# Tuning a nanobody against a Sinomonas helicase-associated protein

The target is a helicase-associated domain-containing protein from Sinomonas atrocyanea.

Target sequence: MNRDLHTRFGRDITGLPALRQQGEQEFAARANELSAFMRERDRAPEAAAAHDAAEARLGSWLDGQRAADRRGRLSPHRADALQGVLGRGWSSAR

Starting nanobody, numbered sequentially: DVQLVESGGGLVQPGGSLRLSCAASESISGFLALAWYRQGPGEQRELVAVIYRNGGTNYADSVKGRFTISRDNAKNMVYLLMSNLRPEDTAVYYCNRNPNGPWGQGTQVTVSS

Backbone model:
């Protein structure tokens, strides 16, 4: 799970306009980090990366996006953006 | 680092239109998300619109239906078409790939009544 800044990520999804915009800024920033990671490493980041806290945080974030997509809770534009980087089936378990 | 240079601002009457441009110093095709932000007098910088590489967009509620973000990866350009401008749209507008900077000088939009 994402332990950074003490983990209240769901609070940013309240439906208020300012909080939705904060959540979109955060998604865009993480999506750009993911794209850079995949370009550099030619693989998805892993939440279990014991030796790279930045990779572990990004992998944990990505796992959250995968779970949200599998549950039908990821907005279509976000799901499409991640599919473009990771390919079809990107949100499947494992 | 990629440098992003904003242009196209100016003085416009309420109800008018402007198109802002953002020229990148290097290829933008690798950036998954690109965005326009704005900062009004005495205010914090706020997200206006974001565009993803696949064409997906998201807009602040205050500009939805009036502004259109687009990107041209071949030309390394991002655009913001602003229509039906209002005095409250007066701000310096910035193009960036996330809120962590660095930020350019921006381009001033002034909507005077």
């Amino acid at each position: 799970m994402n332990r950074d800044l003490h983990t209240r990520f769901g609070r940013d999804i309240t439906g208020l306009p300012a909080l939705r915009q904060q959540g979109e800024q955060e998604f865009a920033a993480r999506a750009n980090e993911l794209s850079a990671f995949m370009r550099e490493r030619d693989r998805a980041p892993e939440a279990a990366a014991a030796h790279d806290a930045a990779e572990a945080r990004l992998g944990s974030w990505l796992d959250g996006q995968r779970a949200a997509d599998r549950r039908g809770r990821l907005s279509p534009h976000r799901a499409d953006a991640l599919q473009g980087v990771l390919g079809r089936g990107w949100s499947s378990a494992r | 680092d990629v440098q992003l240079v904003e242009s196209g601002g100016g003085l416009v009457q309420p109800g008018g239109s402007l198109r802002l441009s953002c020229a990148a110093s290097e290829s933008i095709s690798g950036f998954l998300a690109l965005a326009w932000y704005r900062q009004g007098p005495g205010e914090q910088r706020e997200l206006v619109a974001v565009i993803y590489r696949n064409g997906g967009t998201n807009y602040a509620d205050s500009v939805k239906g009036r502004f259109t973000i687009s990107r041209d990866n071949a030309k390394n350009m991002v655009y913001l078409l602003m229509s039906n401008l209002r005095p409250e749209d007066t701000a310096v507008y910035y193009c960036n790939r996330n809120p962590n900077g660095p930020w350019g000088q921006g381009t001033q939009v002034t909507v005077s009544s």

Every structure and binding outcome here comes from prediction, and none has been measured.

## The CDR2 and CDR1 loops

The first mutant is Y52L, in the binder's CDR2. Y52 hydrogen-bonds to target E24 and nestles against F27, A28, H77 and A81. The swap is predicted to reduce affinity sharply, so the starting sequence remains the working design.

No reliable bound structure emerges. Leucine has neither a broad ring nor a hydroxyl, so it probably gives up both packing and the hydrogen bond.

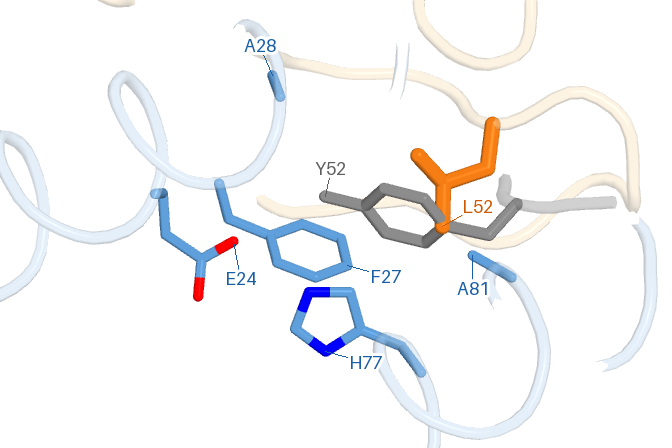
Y52L beside target E24, F27, A28, H77 and A81, with the old side chain gray, the new one orange and target residues blue. The close-ups each come from a single predicted structure, whose polar contacts are dashed; the text goes by what most predictions agree on, which may be fewer bonds.

A33L changes a CDR1 alanine that rests on target A28 and hydrogen-bonds through its backbone to target N32. One would expect this mutant to bind more weakly than the working design, and it is dropped. Its placement on the target is uncertain, perhaps because leucine overfills a space suited to a methyl group.

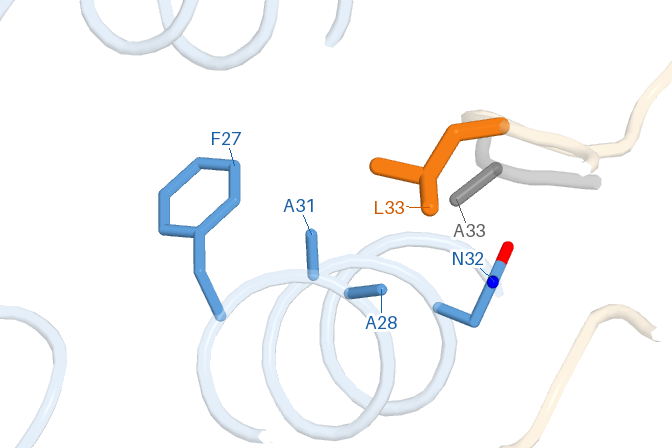
A33L with target F27, A28, A31 and N32.

T57Y replaces a CDR2 threonine that only grazes target H77. The change is predicted to be neutral for binding and is not kept. Tyrosine also just grazes H77, suggesting that its ring finds little to do. Elsewhere, binder N58 gains a hydrogen bond to target E24, binder R53 is no longer near target R39, and binder D61 loses its salt bridge to target R20.

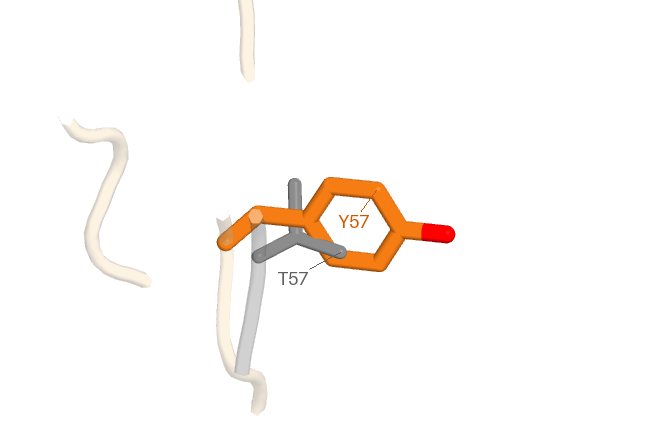
T57Y, with no target residue close enough to draw.

## Around the target's R39

G30R+R53S alters both loops. Binder G30 hydrogen-bonds through its backbone to target R39, while binder R53 holds a positive charge near that same arginine. Engineered into the working design, the pair tightens predicted binding, and both swaps are carried forward.

R30 keeps the backbone bond, and S53 makes no lasting contact. Removing R53 may relieve repulsion, but R30 puts its own positive charge near R39. Charge is therefore an incomplete explanation, and neither swap can take the credit alone.

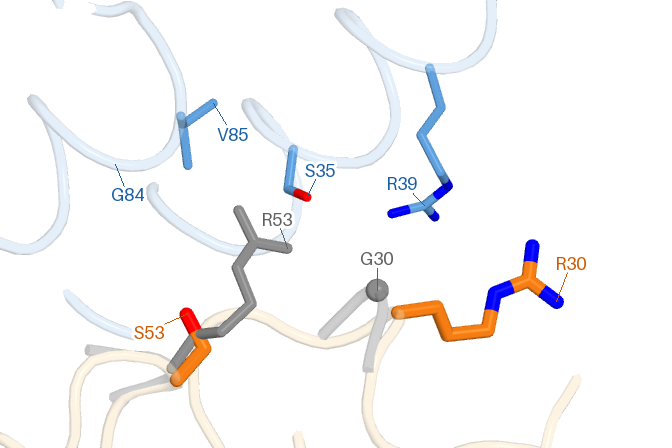
G30R+R53S with target S35, R39, G84 and V85.

## Along the target helix from E24 to R39

V50Y+P99A changes CDR2's V50, which lies against target E24, and CDR3's P99, which touches target Q25 and A29. The pair greatly weakens modelled binding and is discarded. The mutant has no dependable bound structure. Crowding by tyrosine or loss of proline's rigidity could each be responsible.

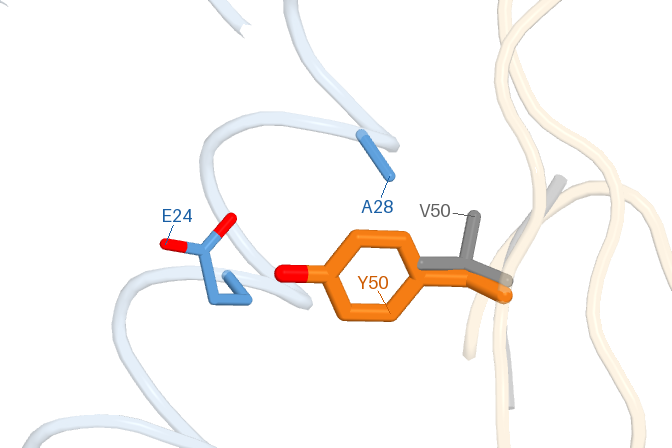
The V50Y swap with target E24 and A28.

F31N+L32Y changes neighbors in CDR1. F31 only brushes target N32, whereas L32 sits against target A31 and V85 and makes a backbone hydrogen bond to N32. In the computed complex, this is a strongly affinity-reducing change, and the working design stands.

The binder cannot be placed with confidence. Tyrosine may be too large for leucine's hydrophobic patch, or F31 may help shape the loop, but this mutant cannot separate the two.

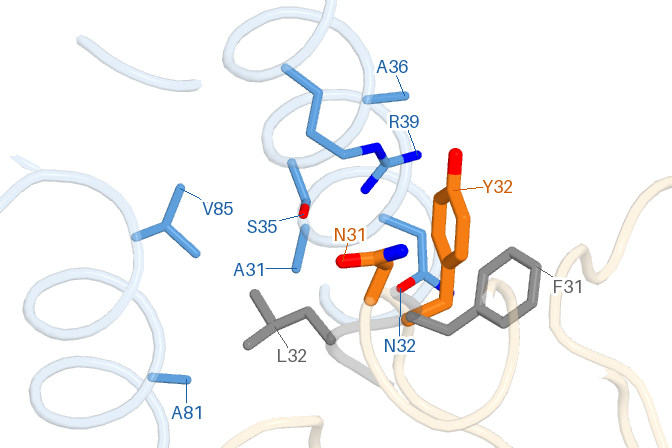
F31N+L32Y laid onto the earlier design's pose, with target A31, N32, S35, A36, R39, A81 and V85.

R30S+P99E replaces the arginine whose backbone bonds to target R39 and the proline resting on target Q25 and A29. This mutant is expected to bind more weakly, so it is set aside.

S30 keeps the backbone bond and removes the like-charge pairing, while E99 hardly reaches Q25 and A29. Lost packing at 99 is a plausible cost, though the serine may also contribute.

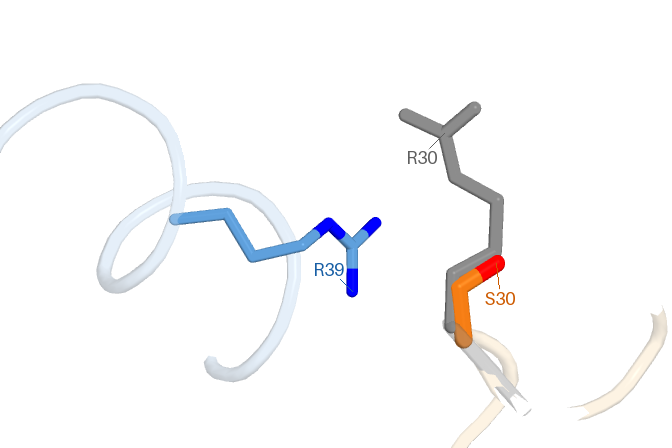
The R30S swap with target R39.

V50Y now appears alone, replacing the valine against target E24. The change badly hurts predicted binding and is not kept. With no convincing complex to inspect, the likely reason is that the ring has too little room. This swap would be enough to explain the V50Y+P99A result, leaving the effect of P99A unknown.

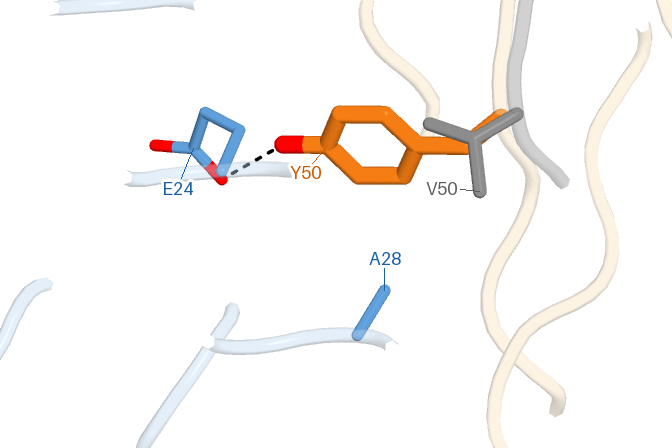
V50Y with target E24 and A28.

## CDR2 and CDR3 against the target's helices

N54S shortens a CDR2 residue that leans on target D80. It strengthens predicted binding by a large margin and joins the working design.

Serine leans on D80 too, so the contacts do not explain the gain. The starting design's hydrogen bond from N54 to the D80 backbone is already absent before this swap, and a smaller polar residue may simply fit more comfortably.

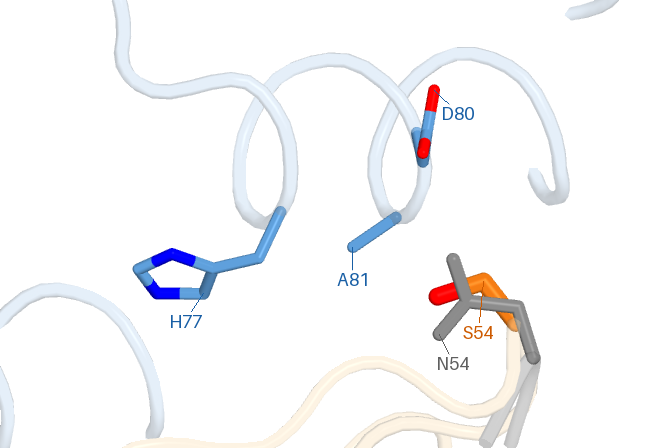
N54S with target H77, D80 and A81.

P99V swaps the CDR3 proline that meets target Q25 and A29. The change is computed to be affinity-neutral, and proline stays. Valine holds on to Q25 but loses A29, which suggests that a compact nonpolar side chain suffices here without the proline ring.

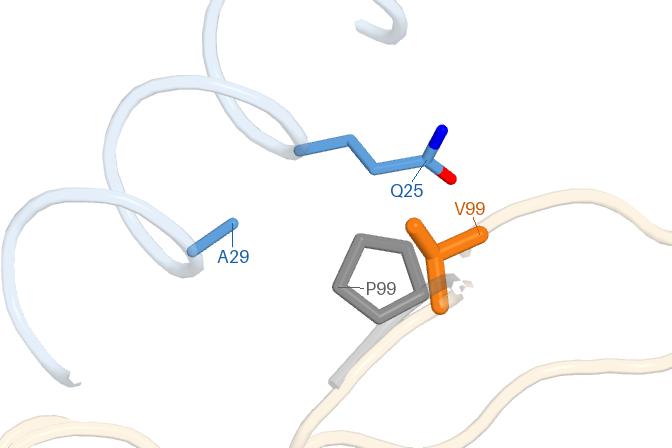
P99V with target Q25 and A29.

## The CDR2 tyrosines and the CDR1 alanine

Y52D puts an acid in place of the ring that contacts target F27, A28, H77 and A81 and hydrogen-bonds to E24. One would expect far weaker binding, so tyrosine is retained. No trustworthy complex is found. Aspartate may repel E24, but since leucine also fares badly, loss of tyrosine's packing and hydrogen bond is the simpler shared explanation.

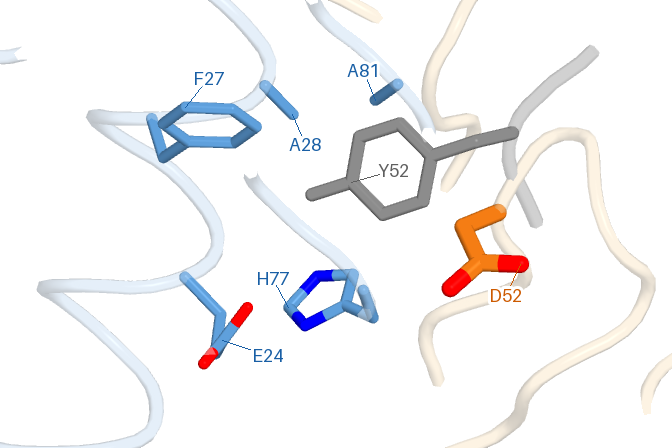
Y52D with target E24, F27, A28, H77 and A81.

Y59L changes another CDR2 tyrosine. Its backbone bonds to target Q21 in the starting design, but it has no persistent contact in the working design. The swap is neutral for predicted binding and is not adopted. Leucine makes no steady contact either, probably explaining why this ring is dispensable.

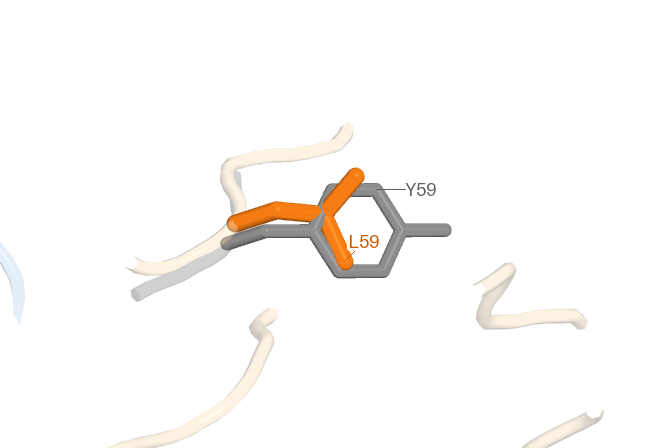
Y59L, with no target residue near enough to show.

A33D introduces a charge where alanine touches target A28 and makes a backbone bond to target N32. Built into the working design, it loosens modelled binding severely and is rejected. The bound arrangement is unresolved, but aspartate would likely need both more room and more water than this close contact allows.

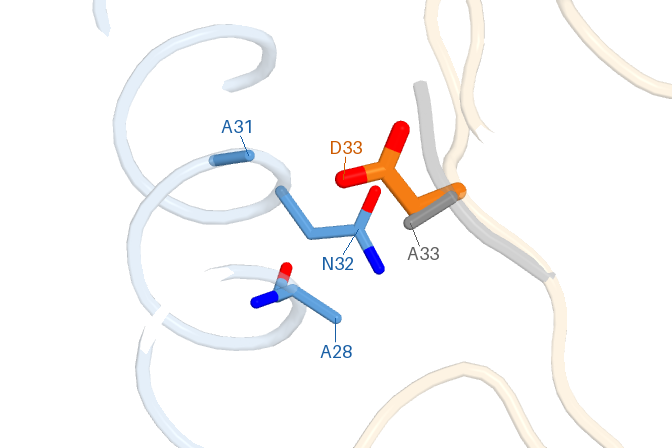
A33D laid onto the earlier design's pose, with target A28, A31 and N32.

## The helix face from R20 to N32, and nearby H77

N58F replaces a CDR2 asparagine that touches target E24 and H77. It is predicted to strengthen binding and becomes part of the working design.

The ring lies along target R20, Q21 and E24 and no longer touches H77. Those three residues have polar tips but carbon-rich stems, which probably give phenylalanine a good packing surface. The gain comes even though binder L32 loses contact with target A81, and binder V50 with target E24.

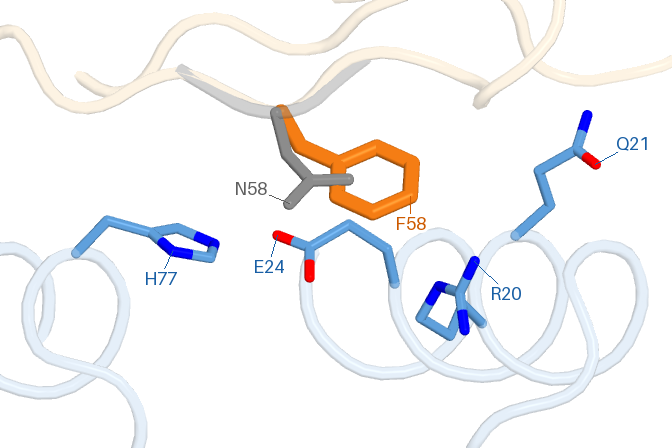
N58F with target R20, Q21, E24 and H77.

A33L returns on this updated background, where alanine still meets target A28 and bonds through its backbone to target N32. The swap is predicted to cut affinity steeply, and alanine stays.

Leucine still touches A28, but the backbone bonds from binder positions 32 and 33 to target N32 disappear. So do the bond from binder R30 to target R39 and the contact between binder Y37 and target Q25. The extra bulk seems to wedge CDR1 away from the helix.

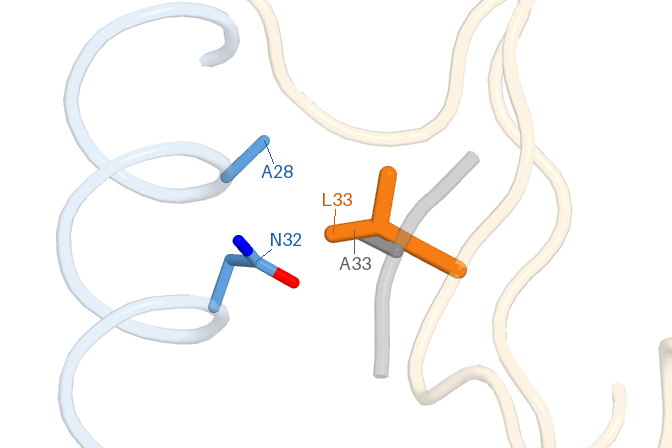
A33L with target A28 and N32.

T57I changes the threonine that skims target H77. The mutant is expected to bind about as tightly as the working design and is not carried forward. Isoleucine has no stable target contact, which, together with T57Y, suggests a tolerant position at the edge of the interface.

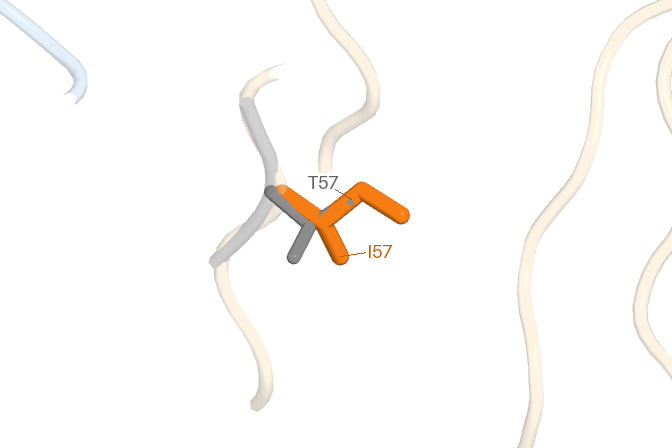
T57I, with no target residue within drawing range.

## The interface as a whole

The best design carries G30R+R53S+N54S+N58F. It is predicted to bind far better than the start, with a confidently modelled interface.

Final sequence: DVQLVESGGGLVQPGGSLRLSCAASESISRFLALAWYRQGPGEQRELVAVIYSSGGTFYADSVKGRFTISRDNAKNMVYLLMSNLRPEDTAVYYCNRNPNGPWGQGTQVTVSS

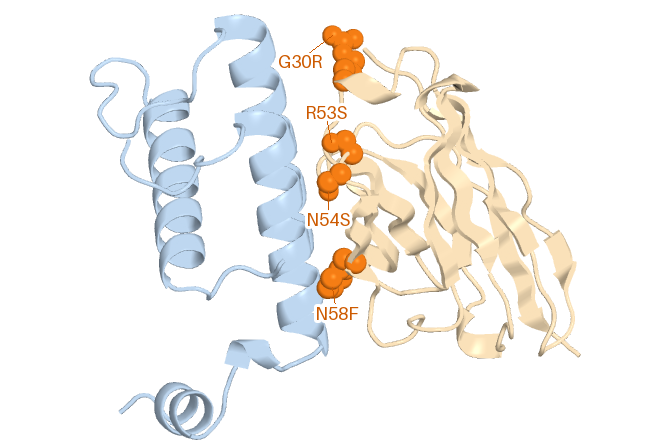
The final complex, with the target pale blue, the binder pale orange and side chains that differ from the start as orange spheres.

The predictions favor a binder that holds CDR1 close to the target helix, with backbone hydrogen bonds from position 30 to target R39 and from 32 and 33 to target N32. That argues for alanine at 33 and for keeping F31 and L32, which were only changed together. Binder R97 also bonds to N32 through its backbone, and framework residues Y37, E46, L47, A60 and D61 cover the target from P17 to Q25, though none of these was varied.

In CDR2, the predictions favor tyrosine at 52 for packing and its bond to target E24, a small serine at 54 beside target D80, and phenylalanine at 58 along target R20, Q21 and E24. R30 and S53 are supported only as a pair. Position 99 accepts compact, nonpolar proline or valine, while the swaps tried at 57 and 59 make little difference.

The changes to avoid, on these predictions, are bulk or an acid at 33, a large ring at 50, and loss of the tyrosine at 52. Glutamate at 99 also deserves caution, although it was never tried alone.